Design review of a minibinder against a Carboxydothermus rubrerythrin domain protein

Target, a rubrerythrin diiron-binding domain-containing protein: MNHKNTNFQLNSPYPPVKVKNPNVMYAEILMDDYAGTASELTAITQYLYHHLESENTNPQIAKLFEGVALVEMHHLEMLGKLIIAFGGNPTYRGSFGNNFAFWSGHYVNYSQNIREQLIADIHAEKTAIANYLKHAEIIDDPYARSVLYRIIEDEELHLKLFKEALKSLREG

Starting binder, 82 residues: RKPLTPVQRVYFSDYFDGVKENAAVYLPLIKAALASGELPPSQRREFEFLLRSYAEVARQAMPALSPRQRREARALIREAEQ

Backbone model:
């Protein structure tokens, strides 16, 4: 994983990925962020599909999709490490959010229209930010909270970049 | 131990109901697979972890549960550890 993708993540360092105490319930809560319906795994696969679909028609926006997908792979790794540190097993499933189902390709938006792709990806980033903020409130662990807040900073950048790309389509 | 916030209480109570529904389907299957003696070692370890996870989640959610849910949580713990 290329942790130095500076165009698509903040320059500040990622905090250490550790926890204060093991807590299997916190591991399960993070499973939804890891591989649930609105998860890092969904974002990785969705943004990669949008990259592949748009590459020949808008190479610049396709590069944005790819670059963001690579950052989300790093977020997936950080969540997986938190899940392990809490005493969990980061298999590709959700938890409460998707009734503990294994991850499914049905979660991905497969639009073949670049404007619709950006709208879906903006929605995905907004949903991720809301979920991480809720989970940071619920998980009473300062180290895990620090990781979640740092991930949110990247997601805010992604949201900004996707909105700017959408605006560029209207102007051009 | 800090008291649960109102947000945590609602979340953990709903979370337990989801775990209970999942366990109703999968806990008997996991136990039957473990009893069969036919699991590869890595799959056996995973299934043993899942059993422990049902019990631990039920224990940690307990302060947020209604009296009915607490009875269900205790039953789930017994079944998972049996």
């Amino acid at each position: 994983m290329n942790h130095k993708n500076t165009n698509f993540q903040l320059n500040s360092p990622y905090p250490p990925v550790k926890v204060k105490n093991p807590n299997v319930m916190y591991a399960e809560i993070l499973m939804d962020d890891y591989a649930g319906t609105a998860s890092e795994l969904t974002a990785i696969t969705q943004y990669l599909y949008h990259h592949l679909e748009s590459e020949n028609t808008n190479p610049q926006i396709a590069k944005l999709f790819e670059g963001v997908a690579l950052v989300e792979m790093h977020h997936l790794e950080m969540l997986g490490k938190l899940i392990i540190a809490f005493g969990g097993n980061p298999t590709y499933r959700g938890s409460f959010g998707n009734n503990f189902a294994f991850w499914s390709g049905h979660y991905v938006n497969y639009s073949q229209n670049i404007r619709e792709q950006l709208i879906a990806d903006i929605h995905a980033e907004k949903t991720a930010i809301a979920n991480y903020l809720k989970h940071a409130e619920i998980i009473d662990d300062p180290y895990a909270r620090s990781v979640l807040y740092r991930i949110i900073e990247d997601e805010e950048l992604h949201l900004k970049l996707f909105k700017e790309a959408l605006k560029s389509l209207r102007e051009g | 131990r800090k008291p649960l916030t109102p947000v945590q209480r609602v979340y953990f109570s709903d979370y337990f109901d989801g775990v209970k529904e999942n366990a109703a389907v999968y806990l008997p299957l996991i136990k039957a697979a473990l009893a069969s003696g036919e699991l590869p070692p890595s799959q056996r370890r995973e299934f043993e972890f899942l059993l422990r996870s049902y019990a631990e989640v039920a224990r940690q959610a307990m302060p947020a549960l209604s009296p009915r849910q607490r009875r269900e949580a205790r039953a789930l713990i017994r079944e998972a550890e049996q």

The site combined a helical surface of the target, including V24, M25, E28, I29 and I138, with loops bearing G88, N89, F96 and F100. The binder's first helix set Y11, F12 and Y15 against it, while the second reached from F49 at the target's G88 to Q60 at its M25. All structures were computed, and changes in binding reflect how a predictive model rated each variant's interface, with nothing measured. Mutations refer to the binder, and each trial was compared with the parent sequence, the best design up to then.

In the first trial, the sequence containing F49H/S53T/Y54V was predicted to bind the target more tightly. F49 had lain along the target's G87, G88 and N89, whereas histidine met only G88. S53 had grazed the target's V24, and threonine, with its extra methyl group, reached E28. Neither residue at 54 made lasting contact. The three mutations were carried forward together, with the credit unassigned.

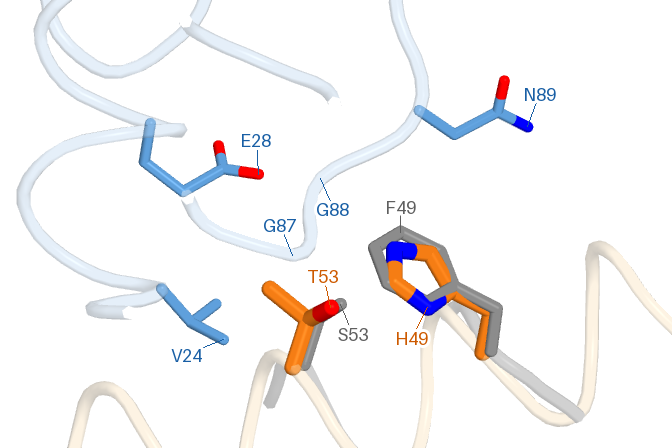
F49H and S53T near the target's V24, E28 and G87 to N89, with old side chains gray, new ones orange and target residues blue. Here and below, any dashes link polar atoms that lie close in one sampled model; some don't hold up in repeat predictions, and the text doesn't count them.

The L51K variant was expected to lose affinity, and the parent sequence stayed. Neither side chain at this second-helix position engaged the target. Elsewhere, the binder's N22 and Q60 gained hydrogen bonds to target backbone, while Q60 lost its bond to the target's N23. Lysine may have disturbed the binder's own packing, but the contacts offered no clear explanation.

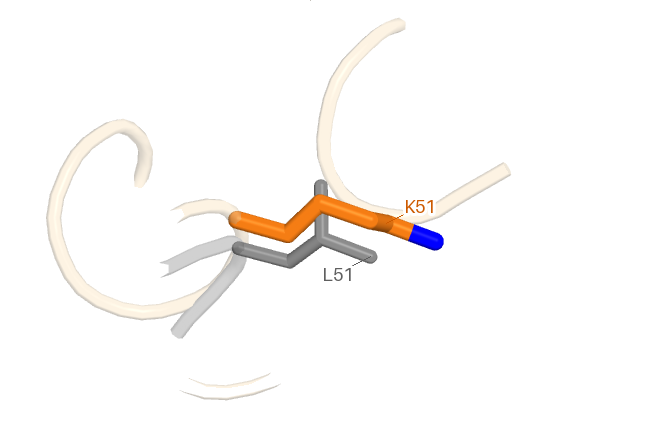
L51K, with no target residue close enough to draw.

With D14M/E56V/Q60M, the model indicated that the target would be held far more weakly. D14 had only brushed the target's F96, but E56 had rested against V24, and Q60 had touched M25 and hydrogen-bonded to N23. The variant could not be placed reliably, so the cost of each polar-to-hydrophobic change remained unknown. All were dropped.

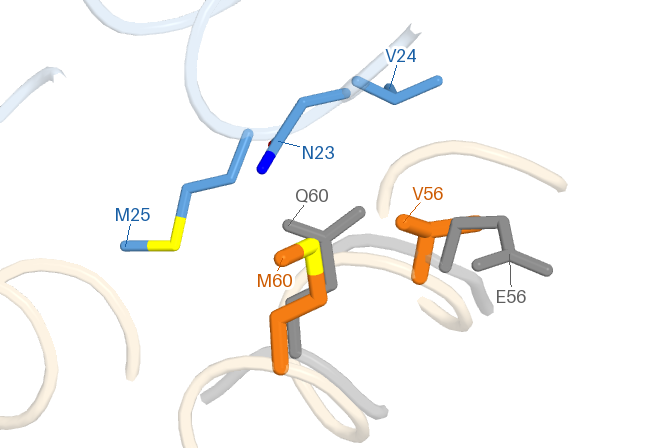
Q60M and E56V beside the target's N23, V24 and M25.

Carrying V19M, the binder was predicted to attach more firmly. Both residues at this first-helix position touched the target's F100, but the longer, flexible methionine probably fitted the aromatic ring better. The binder's Y11 also gained contact with the target's F96, and V57 with V24. M19 joined the parent sequence.

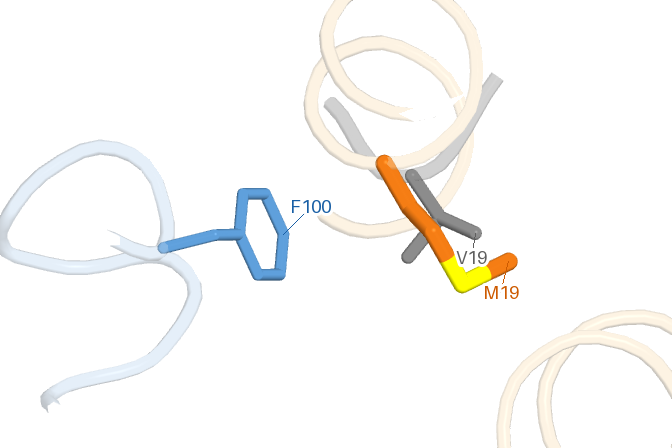
V19M next to the target's F100.

The sequence containing K2E/Y15Q/M19A bound far more loosely in the prediction and was set aside. K2, in the opening loop, had formed a salt bridge with the target's D140, which glutamate would tend to repel. Y15 had touched the target's M25, E28, F96 and F100 and hydrogen-bonded to E28 and S95, while M19 had covered F100. Any of these changes could have mattered, and no dependable complex emerged to separate them.

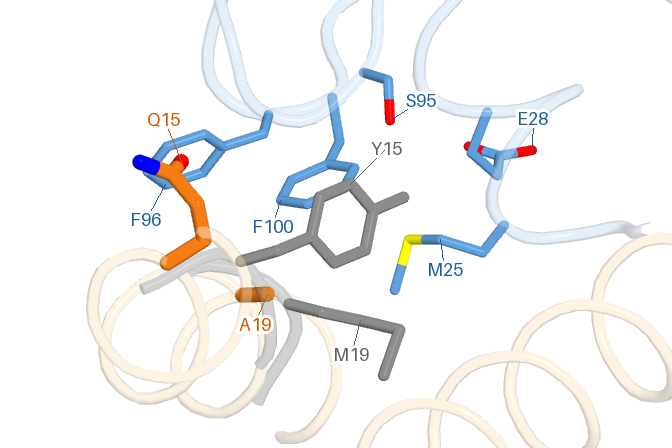
Y15Q and M19A laid onto the parent's pose, with the target's M25, E28, S95, F96 and F100.

The Q8M/N22T/E46N variant had lower predicted affinity and was not kept. Methionine preserved Q8's contact with the target's I138 but could not reproduce its hydrogen bonds to the target's Y26 and the I138 backbone. T22 still touched the target's F100, and N46 bonded to N89, which E46 had only skimmed. The binder's Q60 lost its bond to N23. The missing bonds plausibly outweighed the new one.

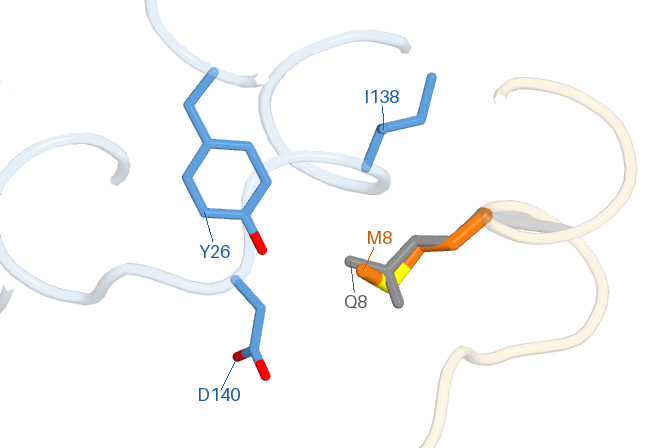
Q8M among the target's Y26, I138 and D140.

Were Y15F/L50A/Q60T adopted, the model suggested, the target would be held about equally tightly. Phenylalanine retained the tyrosine's packing partners without its hydrogen bonds to the target's E28 and S95. A50 gave up a faint contact with the target's R93, and T60 traded the N23 bond for contact with M25. Those bonds therefore seemed dispensable in this combination. The parent sequence was unchanged.

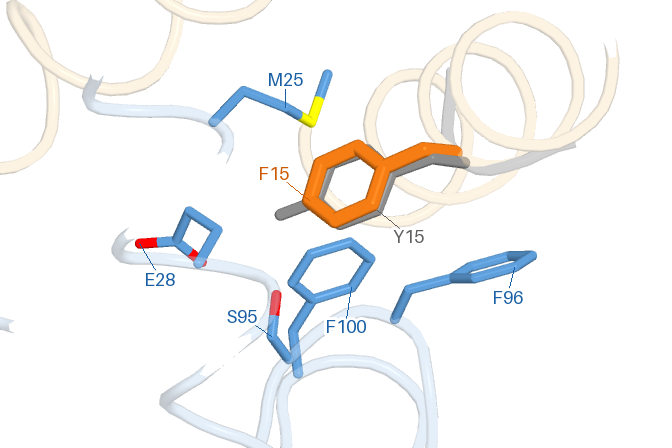
Y15F with the target's M25, E28, S95, F96 and F100.

Carrying E56W, the binder attached less firmly in the model, so glutamate stayed. E56 had touched the target's V24, while tryptophan spread across N23, V24 and M25, and the neighboring Q60 lost its bond to N23. The bulky ring may have crowded this end of the second helix; its wider contact brought no benefit.

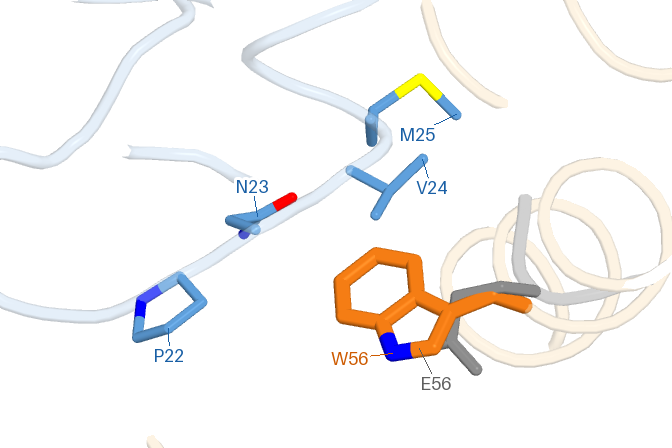
E56W beside the target's P22, N23, V24 and M25.

The sequence containing G18D/N22S/L50F was predicted to bind about as tightly as before and was not adopted. D18 met the target's F96, which glycine had scarcely reached, S22 touched F96 in place of F100, and F50 contacted both rings. The binder's Y11 and Y15 gained hydrogen bonds to the target's H135 and E28 backbone, but Y11 and D14 left F96, and Q8 lost its bond to the target's Y26. Gains and losses apparently balanced.

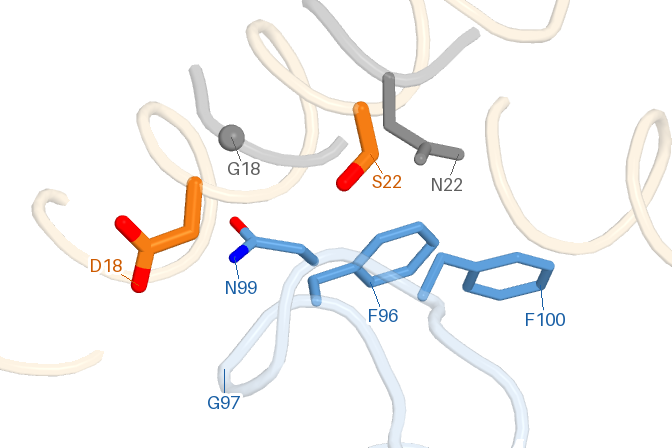
N22S and G18D near the target's F96, G97, N99 and F100.

The Y15S variant suffered a large loss of predicted affinity and was discarded. Serine touched only the target's F96, giving up M25, E28 and F100 along with the tyrosine's hydrogen bonds, and nearby contacts rearranged. Since phenylalanine had been tolerated here, albeit alongside other mutations, the aromatic ring appeared to matter more than the hydroxyl.

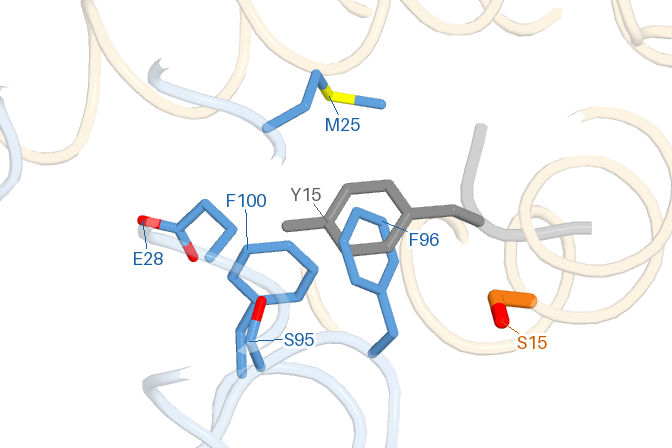
Y15S with the target's M25, E28, S95, F96 and F100.

With the reversion H49F, the target was expected to be held about equally tightly. Histidine by then lay against the target's G88 and N89 and hydrogen-bonded to the G87 backbone; phenylalanine kept the packing without the bond. Either flat ring seemed to suit this loop, suggesting that the first trial's gain owed more to position 53 or 54. H49 remained.

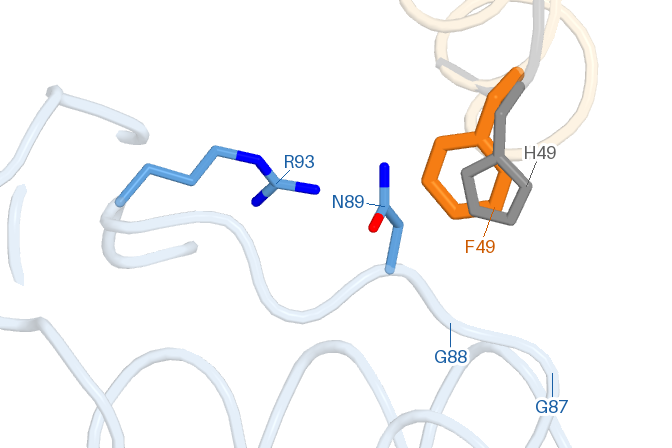
H49F against the target's G87, G88, N89 and R93.

Carrying T53D, the binder was predicted to attach less firmly. Threonine had touched the target's V24 and E28, but aspartate kept only V24, and the binder's H49 lost contact with G88. A negative charge beside E28 was probably unfavorable, as was losing the methyl group. T53 was retained.

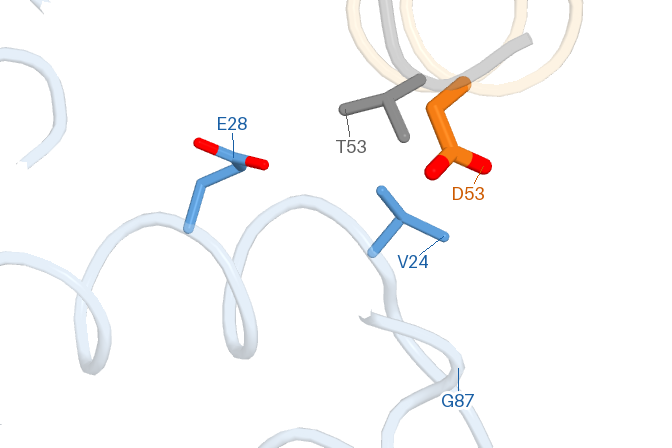
T53D near the target's V24, E28 and G87.

The sequence containing Y11M/M19A/A61P bound far more loosely by prediction and was rejected. Y11 had spanned the target's I29, F96, K134 and I138, M19 had met F100, and A61 had lightly touched M25. No trustworthy arrangement was found for the variant. Losing the ring, shortening residue 19 or putting proline in the second helix could each have been responsible.

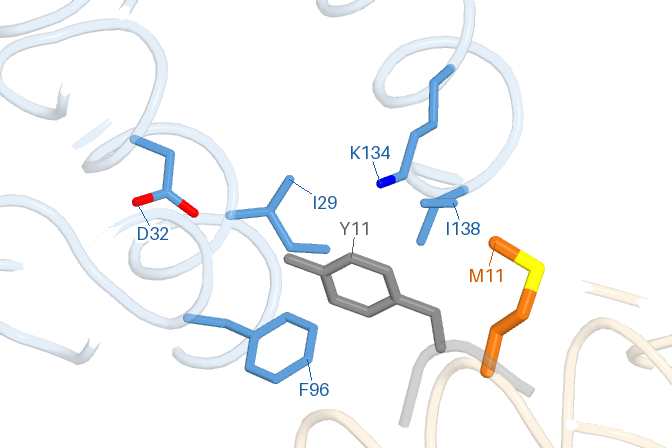
Y11M laid onto the parent's pose, with the target's I29, D32, F96, K134 and I138.

The Y26E variant gained predicted affinity and became the parent sequence. The binder's Y26, on the first helix, had made no persistent target contact, whereas glutamate touched the target's F96 and F100. No salt bridge accounted for this. Removing the bulky tyrosine may have let the target's loop settle closer, with glutamate's methylene groups against the rings.

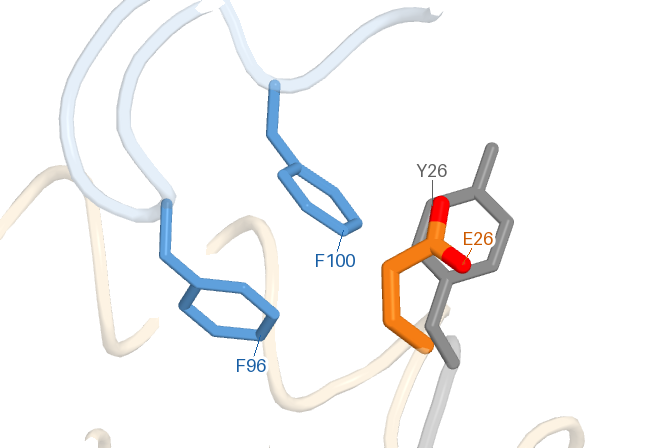
Y26E beside the target's F96 and F100.

With G18N, the computed hold on the target was essentially unchanged. Glycine had just brushed the target's F96 and G97; asparagine lay against G97 and bonded to its backbone. The binder's V7 and F12 also gained contact with the target's I138, and N22 bonded to the N98 backbone. The new polar contacts may merely have replaced bonds to water, and G18 stayed.

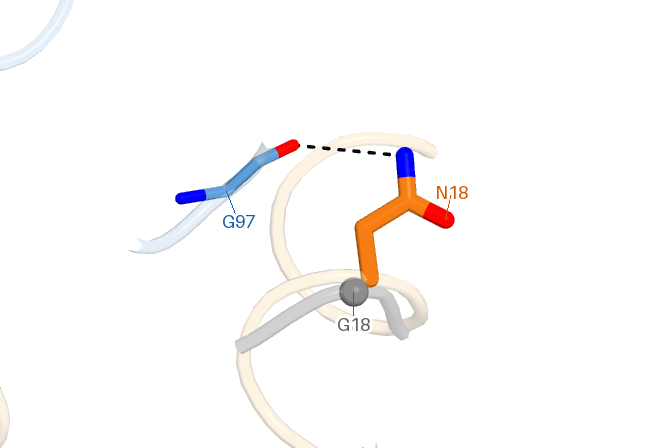
G18N next to the target's G97.

Carrying V54L, the binder attached with about equal firmness in the model. Valine had by then come into contact with the target's F96, and leucine did the same, with the F12 and N22 additions seen in the preceding trial. Either aliphatic side chain seemed sufficient, and V54 was kept.

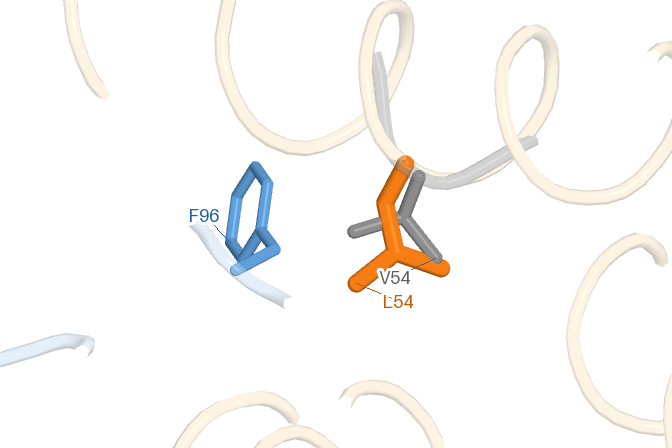
V54L against the target's F96.

The best design overall carried V19M/Y26E/F49H/S53T/Y54V. Its interface was confidently modelled, and its predicted binding was far better than that of the start.

Final binder: RKPLTPVQRVYFSDYFDGMKENAAVELPLIKAALASGELPPSQRREFEHLLRTVAEVARQAMPALSPRQRREARALIREAEQ

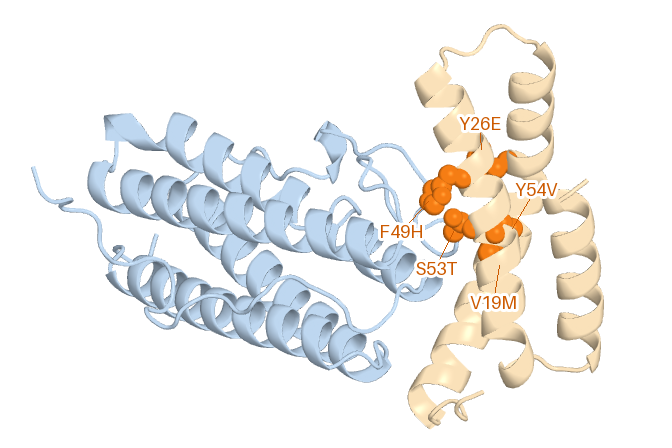
The final complex, with the target pale blue, the binder pale orange and side chains differing from the start as orange spheres.

The predictions favored an aromatic ring at binder position 15, against the target's M25 and the loop from S95 to N98. They also favored methionine over valine at 19 and glutamate over tyrosine at 26. In the final model these two joined the binder's N22, A23, L27 and V54 around the target's F96, while E26 and L50 met F100. On the second helix, threonine suited position 53 beside the target's V24 and E28, valine or leucine served at 54, and histidine or phenylalanine at 49.

The binder's Y11 against the target's I29 and I138, Q8 bonded to the I138 backbone and K2 paired with D140 also looked worth preserving, although each was changed only in combination. The predictions argued against serine at 15, aspartate at 53, lysine at 51 and tryptophan at 56, and added contacts alone were no guarantee of tighter predicted binding.